Scientist: The target is the sulfur carrier subunit of a bacterial molybdopterin synthase. Where does our antibody Fv sit on it?

Colleague: On a patch of strands and adjoining loops that mixes charged and hydrophobic side chains. All the structures and binding outcomes we discuss are computed, not measured.

Scientist: Here is the target: MATVHLPSGLTQYTGGVETIDIDAARVPELIAALGHRFPQIAEQLGEMAVAIDGEIYQDPGYQLLRADSDVHLVPRIAGG

And the starting antibody: VH: EVQLVQSGAEVKKPGASVKVSCKASGYTLTSHLMHWVRQAPGQGLEWIGYIDILRDTTTYARKFQGRVTMTADTSTSTVYMELSSLRSEDTAVYYCARRGSGKEKGFQYWGQGTLVTVSS VL: DVQVTQSPSSLSASVGDRVTITCRSSQSNEGFFNYIYLSWYLHKPGKAPQLLIYETSKRASGVPDRFSGSGSGTDFTLTISSLQPEDFATYYCQQDSNYLSTFGQGTKVEIK

Co-folded model of the target and the binder:
């Protein structure tokens, strides 16, 4: 299961959860699972970039995830 | 259970290349990064880099950029590390290593090591 | 490049002693992520390294509770509360960030 790190701005809506393991093969599945687990952040998740093992994807598309992938949800860069 | 089995010892001349293999069993090869670490005689551990087989990408420590190439053959569950332009300082035991299952972020699984000797 | 420095380089101790080894990272906060995965390993000649501690303070499976890790920022500590005969070895810290992984130079723990 990939490890997902939530940004501090979202943890107030997750009951303080900062990291969570998600079983997902691709980024869209991971985002859907997070939104299902934490409905209050689901809309914001669609507007975020992801970093996979430190590589940032402003538009992640269907990027593959390993069982040991380390994923960070990050704000998109404005102006794009 | 996870096992990593490496190829045998090698003796090389300066300027040559070496290709060390690491055959993985007990898990799906693409599910985890494969890391490589070496230890020169009388020295500490040195991280070389990793291959992401699923995404077909590699990341190398700056010291090894341009001299190291990591590849994989999923049909044989084997990862390779090739080091070129060998120098005597590259004499070391080379290990493949993988993170533990689940949340364990350290290298829980190690190959037995492959001694590479570079002698003039 | 991240530099990781251990202290001391070696120490002599007796069975039952409390042993403390420190690790300092030179990691810059200029990276996009501030997460540092710091691990500790035991290494004996002729054997592969053995993971002791991951994520600063979490013991790996099967590691005795006499091993503990602590620290934050750039300063980290491995403590062995009561040294046992099997603990005479070389210890390495490892910083694993999103971009690079770096080992400390090692600390050799020898019998006094």
């Amino acid at each position: 299961m990939a490890t997902v790190h939530l940004p501090s701005g979202l943890t107030q809506y997750t009951g303080g959860v900062e990291t969570i393991d998600i079983d997902a093969a691709r980024v869209p599945e991971l985002i859907a699972a997070l939104g299902h687990r934490f409905p209050q952040i689901a809309e914001q998740l669609g507007e975020m970039a992801v970093a996979i093992d430190g590589e940032i994807y402003q538009d992640p598309g269907y990027q593959l995830l390993r069982a040991d992938s380390d994923v960070h949800l990050v704000p998109r860069i404005a102006g794009g | 259970e996870v096992q990593l089995v490496q190829s045998g010892a090698e003796v090389k001349k300066p300027g040559a290349s070496v290709k060390v293999s690491c055959k993985a069993s007990g898990y799906t090869l693409t599910s985890h990064l494969m890391h490589w670490v070496r230890q020169a005689p009388g020295q500490g551990l040195e991280w070389i880099g990793y291959i992401d087989i699923l995404r077909d990408t590699t990341t190398y420590a700056r010291k090894f950029q341009g001299r190291v190439t990591m590849t994989a053959d999923t049909s044989t569950s084997t990862v390779y590390m090739e080091l070129s332009s060998l120098r005597s300082e590259d004499t070391a035991v080379y290990y493949c290593a993988r993170r533990g299952s689940g949340k364990e972020k350290g290298f829980q699984y190690w190959g037995q090591g492959t001694l590479v000797t570079v002698s003039s | 490049d991240v530099q990781v420095t251990q202290s001391p380089s070696s120490l002599s101790a007796s069975v039952g002693d409390r042993v403390t080894i420190t690790c300092r990272s030179s990691q810059s906060n200029e990276g996009f992520f501030n997460y540092i995965y710091l691990s500790w390993y035991l290494h004996k000649p002729g054997k592969a390294p053995q993971l002791l501690i991951y994520e600063t303070s979490k013991r790996a499976s099967g590691v005795p509770d006499r091993f503990s890790g602590s620290g934050s920022g750039t300063d980290f500590t491995l403590t062995i509360s009561s040294l046992q005969p099997e603990d005479f070895a070389t210890y390495y810290c490892q910083q694993d960030s999103n971009y690079l992984s770096t080992f400390g130079q090692g600390t050799k723990v020898e019998i006094k």

H: and L: mark its heavy and light chains, each numbered sequentially; target residues have no prefix. Our baseline is the best design so far.

L:Tyr37 hydrogen-bonds to His5 and Asp70. Would changing L:Tyr37 to Ser weaken or strengthen binding?

Colleague: Weaken it greatly, by prediction. No reliable pose emerges. Serine keeps a hydroxyl but is probably too short to reach those partners.

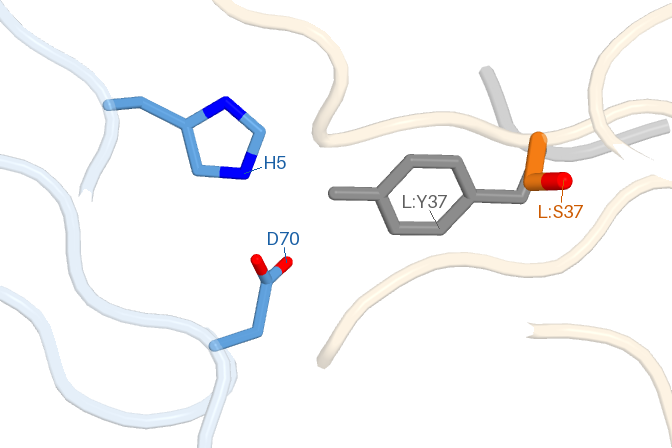
L:Tyr37 to Ser, with the old side chain gray, the new one orange, and target residues His5 and Asp70 blue. Throughout, dashed lines are the polar contacts of just the one model drawn; a bond that most other predictions lack is treated as absent in the text.

Scientist: I need something at least as good as the baseline. Does H:Leu54 to Lys qualify? The leucine rests against Leu64 and Arg66.

Colleague: No, it is predicted to fall far short, with no dependable pose. Lysine likely sacrifices hydrophobic packing and brings positive charge beside Arg66.

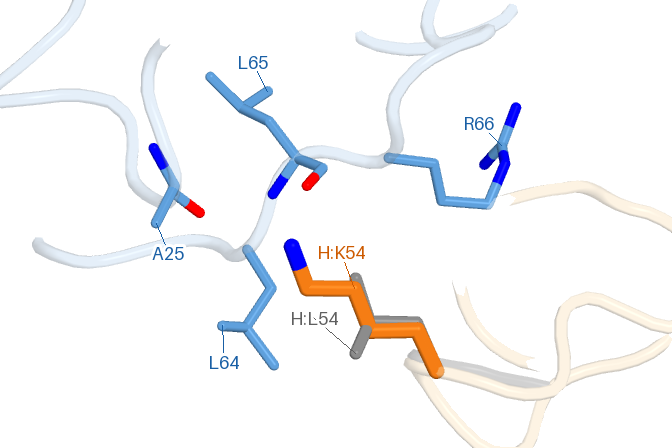
H:Leu54 to Lys, near Leu64, Leu65 and Arg66.

Scientist: H:Arg99 only grazes Asp68. Is the H:Arg99 to His mutant stronger or weaker?

Colleague: Neither; it is modelled about on par. Histidine also just brushes Asp68, so perhaps little is at stake. We keep arginine.

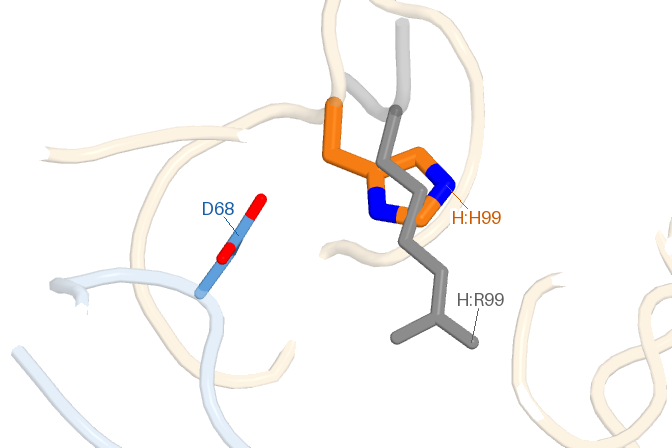
H:Arg99 to His, beside Asp68.

Scientist: Would L:Phe32 to Tyr mature affinity? That ring lies against Ile56 and Val74.

Colleague: No, predicted affinity stays flat. Tyrosine meets Val74 and Pro75, apparently trading one hydrophobic contact for another.

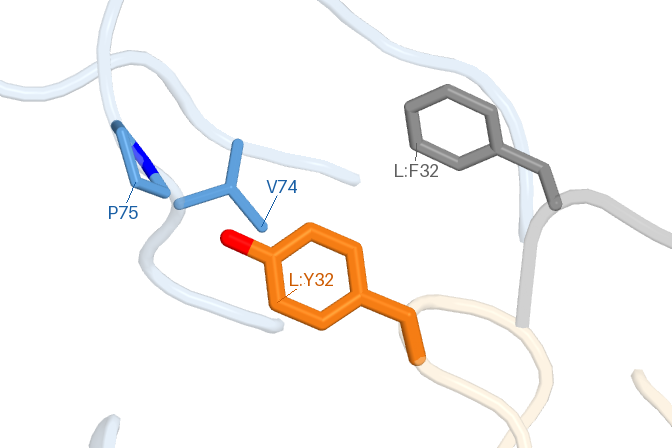
L:Phe32 to Tyr, with Val74 and Pro75.

Scientist: Take H:Arg55 to Thr together with L:Phe32 to Leu, replacing that same ring. The arginine forms salt bridges with Asp53 and Glu55, touches Leu64, and sits near the like-charged Arg66. Weaker or stronger?

Colleague: Much weaker, the prediction suggests, and the pose is uncertain. Lost salt bridges or reduced packing could be responsible; neither change is isolated.

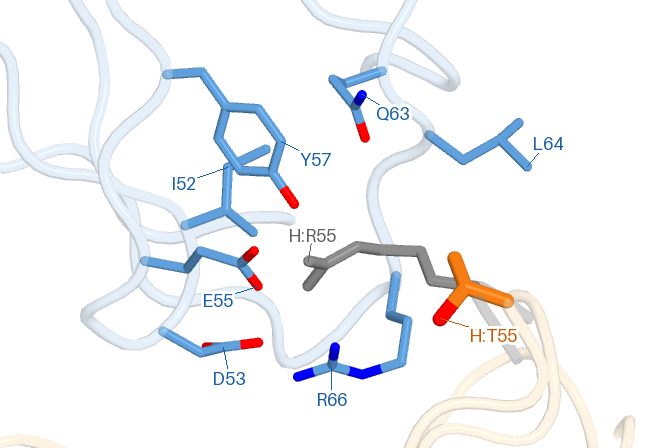
H:Arg55 to Thr, near Asp53, Glu55, Leu64 and Arg66.

Scientist: H:His32 leans on Asp68. Does H:His32 to Tyr at least equal the baseline?

Colleague: Yes, it is predicted to match it. Tyrosine touches Ala67 as well as Asp68, seemingly too small a difference to matter here. Histidine stays.

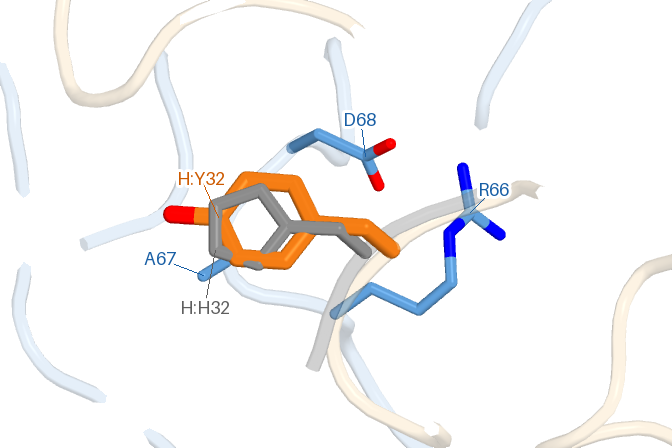
H:His32 to Tyr, beside Arg66, Ala67 and Asp68.

Scientist: H:Lys105 hydrogen-bonds to Thr3. Does H:Lys105 to Ser make a stronger or weaker binder?

Colleague: A far weaker one, as computed, without a trustworthy pose. Serine probably cannot span the gap that lysine crosses.

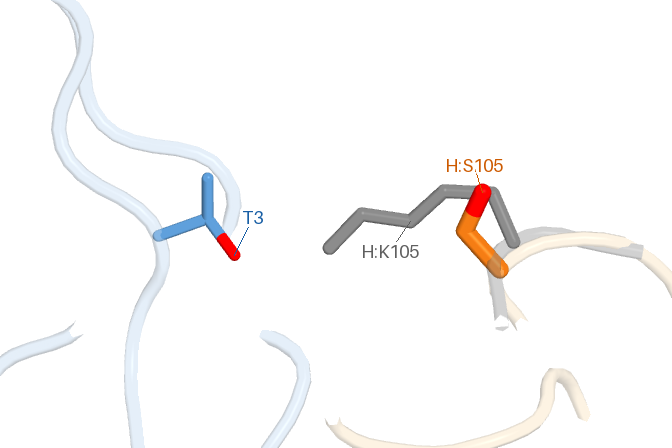
H:Lys105 to Ser, with Thr3.

Scientist: L:Asn98 has no consistent target contact. Would L:Asn98 to Leu count as affinity-maturing?

Colleague: No, it erodes predicted affinity and leaves the pose unsettled. The contacts don't explain why, though leucine may suit the polar surroundings poorly.

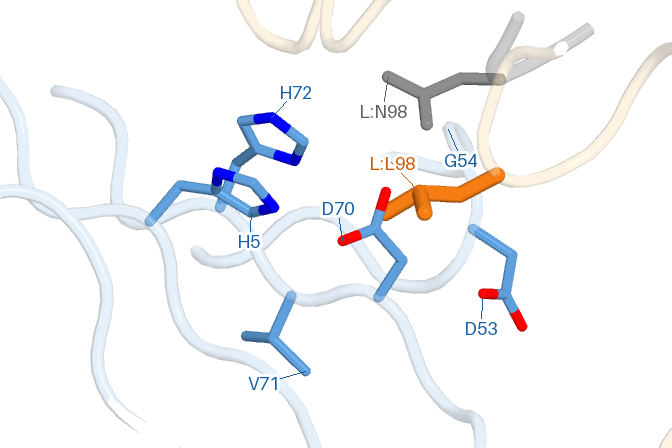
L:Asn98 to Leu, near Asp53, Asp70 and His72.

Scientist: Back to the histidine against Asp68: would the H:His32 to Phe mutant bind more weakly or more strongly?

Colleague: Probably neither; the predictions are roughly equal. Like tyrosine, phenylalanine covers Ala67 and Asp68, suggesting that several rings fit here.

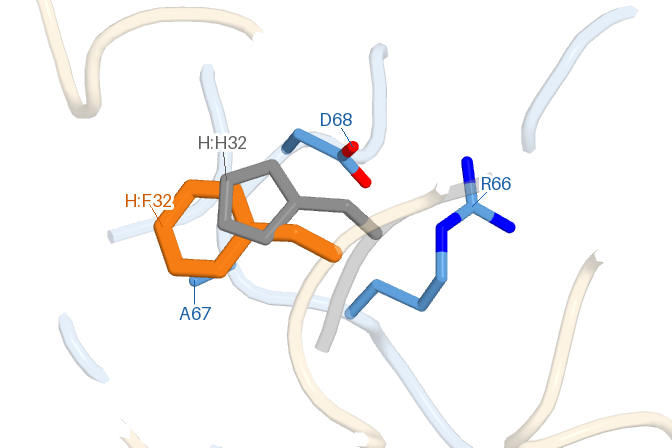
H:His32 to Phe, beside Arg66, Ala67 and Asp68.

Scientist: Combine H:His32 to Tyr, at that Asp68 contact, with L:Asn98 to Tyr, where asparagine has no regular partner. Does that meet the baseline's standard?

Colleague: No, it falls short in the prediction, with no convincing pose. The heavy-chain change is neutral alone, so suspicion falls on the bulk of L:Tyr98. The starting design remains our baseline.

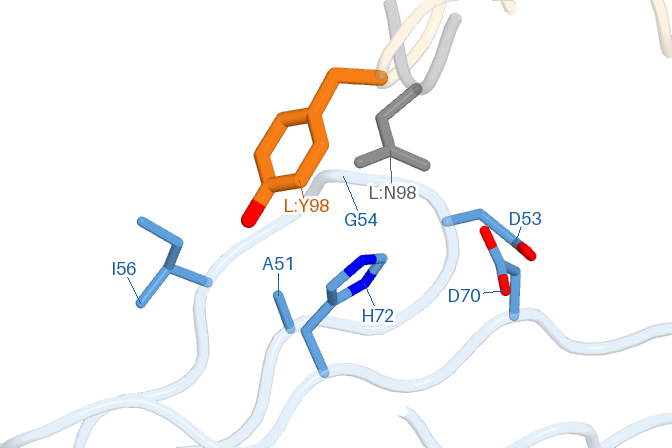
L:Asn98 to Tyr, near Asp53, Gly54, Asp70 and His72.

Scientist: L:Tyr35 lies against His5 and His72. Is the L:Tyr35 to Thr mutant stronger or weaker?

Colleague: Stronger, by prediction, and it becomes the baseline. Threonine sits against Asp70. Elsewhere, L:Tyr99 gains hydrogen bonds to Asp53 and the Asp68 backbone, and H:Arg55 to the Leu64 backbone. A smaller residue may let the loop settle better, though those same bonds also appear in a neutral mutant.

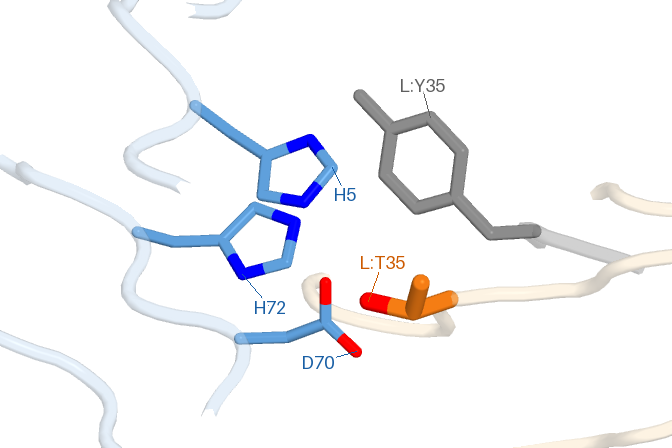
L:Tyr35 to Thr, with His5, Asp70 and His72.

Scientist: The backbone of H:Ser31 now hydrogen-bonds to those of Ala67 and Asp68. Would H:Ser31 to Tyr improve affinity?

Colleague: No, computed affinity drops, and the pose is unreliable. Even a backbone contact can depend on its side chain; a large ring may hinder the close approach.

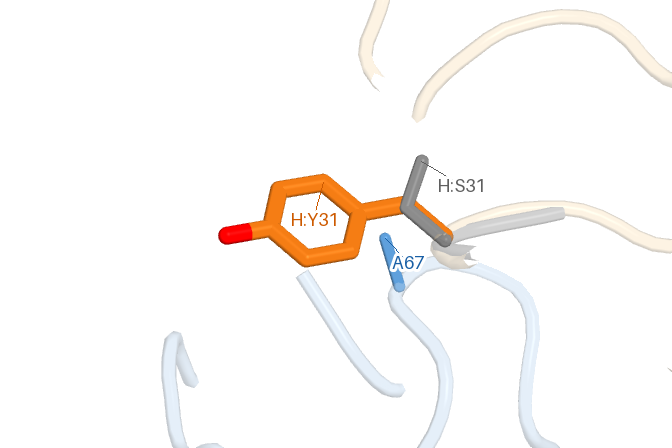
H:Ser31 to Tyr, beside Ala67.

Scientist: L:Tyr99 touches Asp53 and hydrogen-bonds to Asp53, Asp70 and the backbones of Asp68 and Asp70. Would L:Tyr99 to Met weaken or strengthen binding?

Colleague: Strengthen it, the prediction suggests, so we carry it forward. Methionine nestles against Asp53 and Asp68 without those bonds. H:Arg99 gains a hydrogen bond to the Asp68 backbone and L:Asn98 meets Asp53, while H:Arg55 loses its salt bridge to Asp53. Tyrosine's bulk may have been holding its neighbours away.

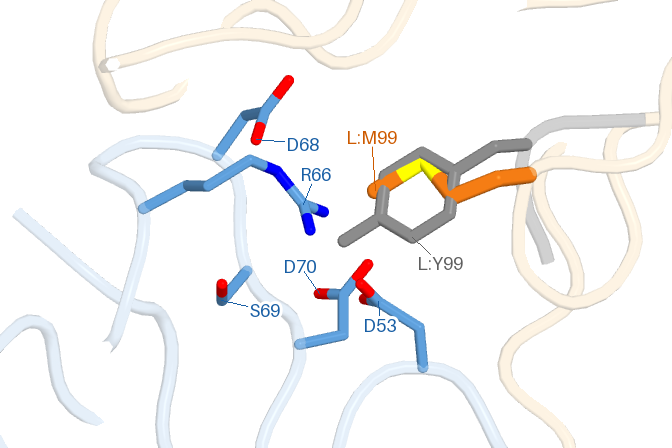
L:Tyr99 to Met, among Asp53, Arg66, Asp68 and Asp70.

Scientist: L:Lys58 makes no lasting contact with the target. Is the L:Lys58 to Thr mutant at least as good as the baseline?

Colleague: Yes, it is modelled as a match. Threonine doesn't engage the target either, which probably explains the tie. We keep lysine.

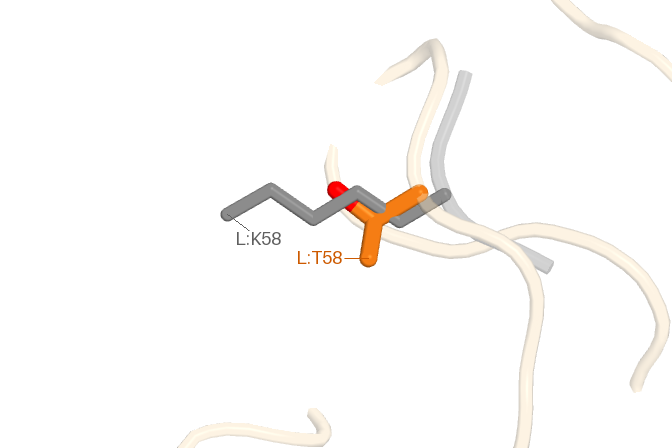
L:Lys58 to Thr, with no target residue near enough to draw.

Scientist: Now H:His32 to Tyr with L:Met99 to His. The old histidine touches Asp68, and the methionine Asp53 and Asp68. Stronger or weaker?

Colleague: Far stronger, as predicted, and both changes enter the baseline. H:Tyr32 covers Ala67 and Asp68. L:His99 keeps methionine's packing and adds hydrogen bonds to Asp53, Arg66 and the Asp68 backbone. Its compact ring can both donate and accept, which plausibly suits these mixed charges. Since the tyrosine was neutral earlier, L:His99 is the likelier contributor, but it isn't assessed alone.

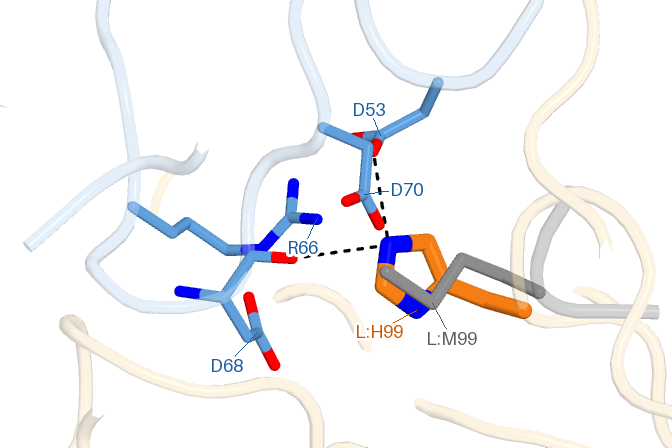
L:Met99 to His, among Asp53, Arg66, Asp68 and Asp70.

Scientist: H:Leu33 rests on Arg66, and its backbone hydrogen-bonds to Asp68. Would H:Leu33 to Tyr be an affinity-maturing change?

Colleague: No, predicted affinity falls sharply. Tyrosine keeps those contacts, touches Asp53 and hydrogen-bonds to Asp53 and Arg66, but L:His99 loses its bond to Arg66. The two may compete for space and partners, so added bonds need not help.

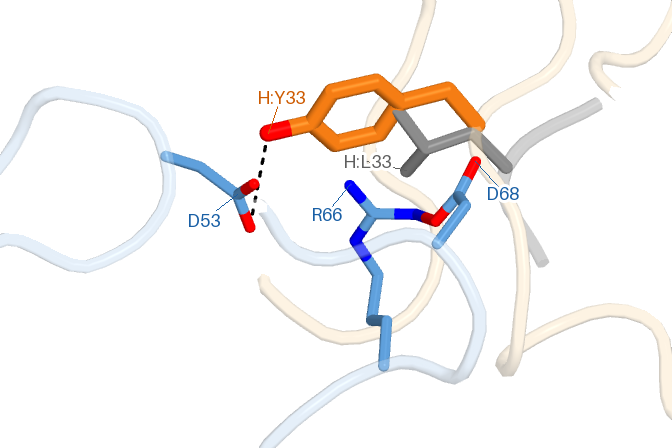
H:Leu33 to Tyr, with Asp53, Arg66 and Asp68.

Scientist: L:Thr35 touches Asp70 and hydrogen-bonds to His72. Would the L:Thr35 to Ser mutant be weaker or stronger?

Colleague: Probably neither; computed binding is roughly equal. Serine still touches Asp70 but lacks the His72 bond, suggesting that small size matters more. Threonine stays.

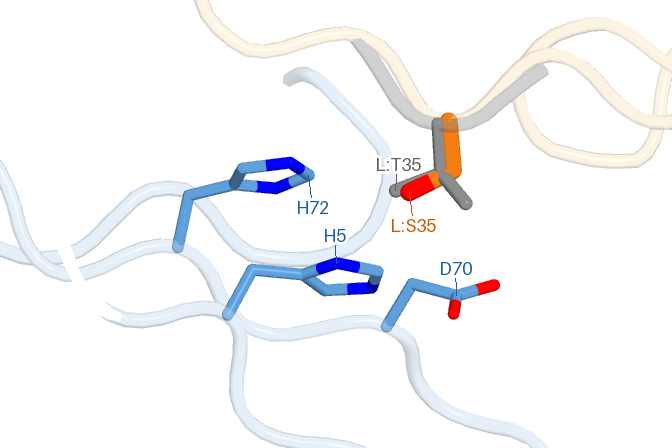
L:Thr35 to Ser, near His5, Asp70 and His72.

Scientist: Consider L:Thr35 to Asn with L:Tyr37 to Lys. The threonine contacts Asp70 and His72, and the tyrosine both touches and hydrogen-bonds to Asp70. Does this mutant hold level with the baseline?

Colleague: No, it is predicted to fall short. L:Asn35 hydrogen-bonds to Asp70 and lies against it and His72, while L:Lys37 forms a salt bridge with Asp70. That bridge may not repay losing the ring and stripping water from lysine, but either change could be responsible.

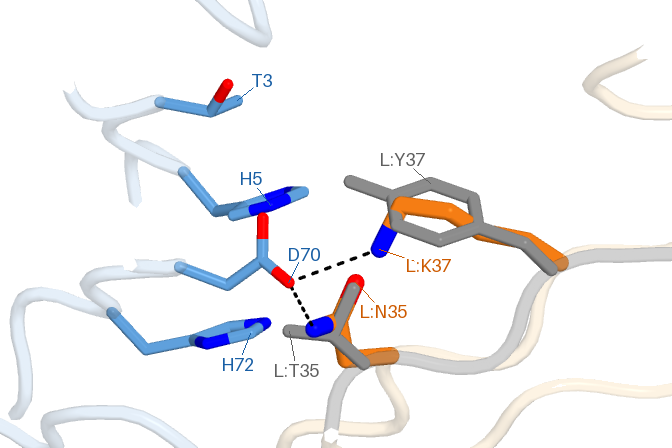
L:Thr35 to Asn and L:Tyr37 to Lys, with Thr3, His5, Asp70 and His72.

Scientist: Which design comes out best overall?

Colleague: The one carrying H:Tyr32, L:Thr35 and L:His99. It is predicted to bind far better than the start, with a confidently modelled interface: VH: EVQLVQSGAEVKKPGASVKVSCKASGYTLTSYLMHWVRQAPGQGLEWIGYIDILRDTTTYARKFQGRVTMTADTSTSTVYMELSSLRSEDTAVYYCARRGSGKEKGFQYWGQGTLVTVSS VL: DVQVTQSPSSLSASVGDRVTITCRSSQSNEGFFNTIYLSWYLHKPGKAPQLLIYETSKRASGVPDRFSGSGSGTDFTLTISSLQPEDFATYYCQQDSNHLSTFGQGTKVEIK

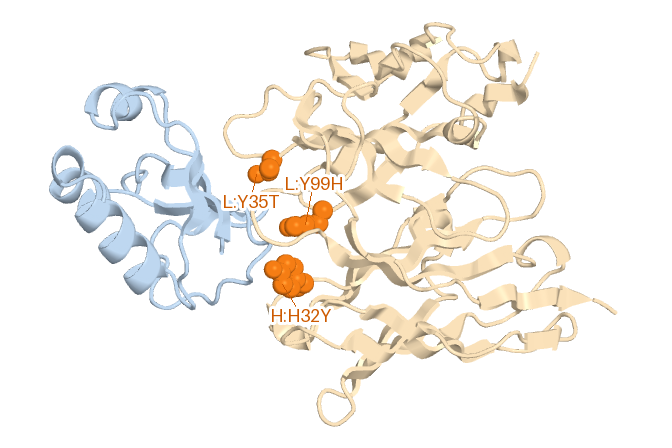
The final complex, with the target pale blue, the binder pale orange, and side chains that differ from the start as orange spheres.

Scientist: So what does this target want from a binder?

Colleague: The predictions favor a close fit around Asp53, Arg66, Asp68 and Asp70. On the light chain, that means a compact hydrogen-bonding ring at L:His99, a small polar residue like L:Thr35 or serine, and the long aromatic reach of L:Tyr37 to Asp70. L:Phe33 covers the hydrophobic Ile56 and Val74.

On the heavy chain, they favor aliphatic H:Leu33 and H:Leu54 against Arg66, a small H:Ser31 for backbone pairing, and a long H:Lys105 reaching Thr3 and Asp21. H:Tyr32 occupies a spot that tolerates several rings. In the final model, H:Asp52 pairs with Arg66, H:Arg99 with Asp70, and H:Arg55 with the Leu64 backbone.

They disfavor shortening L:Tyr37 or H:Lys105 to serine, putting positive charge at H:Leu54, and introducing bulkier residues at H:Ser31, H:Leu33 or L:Asn98. An extra hydrogen bond or salt bridge seems worthwhile only when its side chain also fits among its neighbours.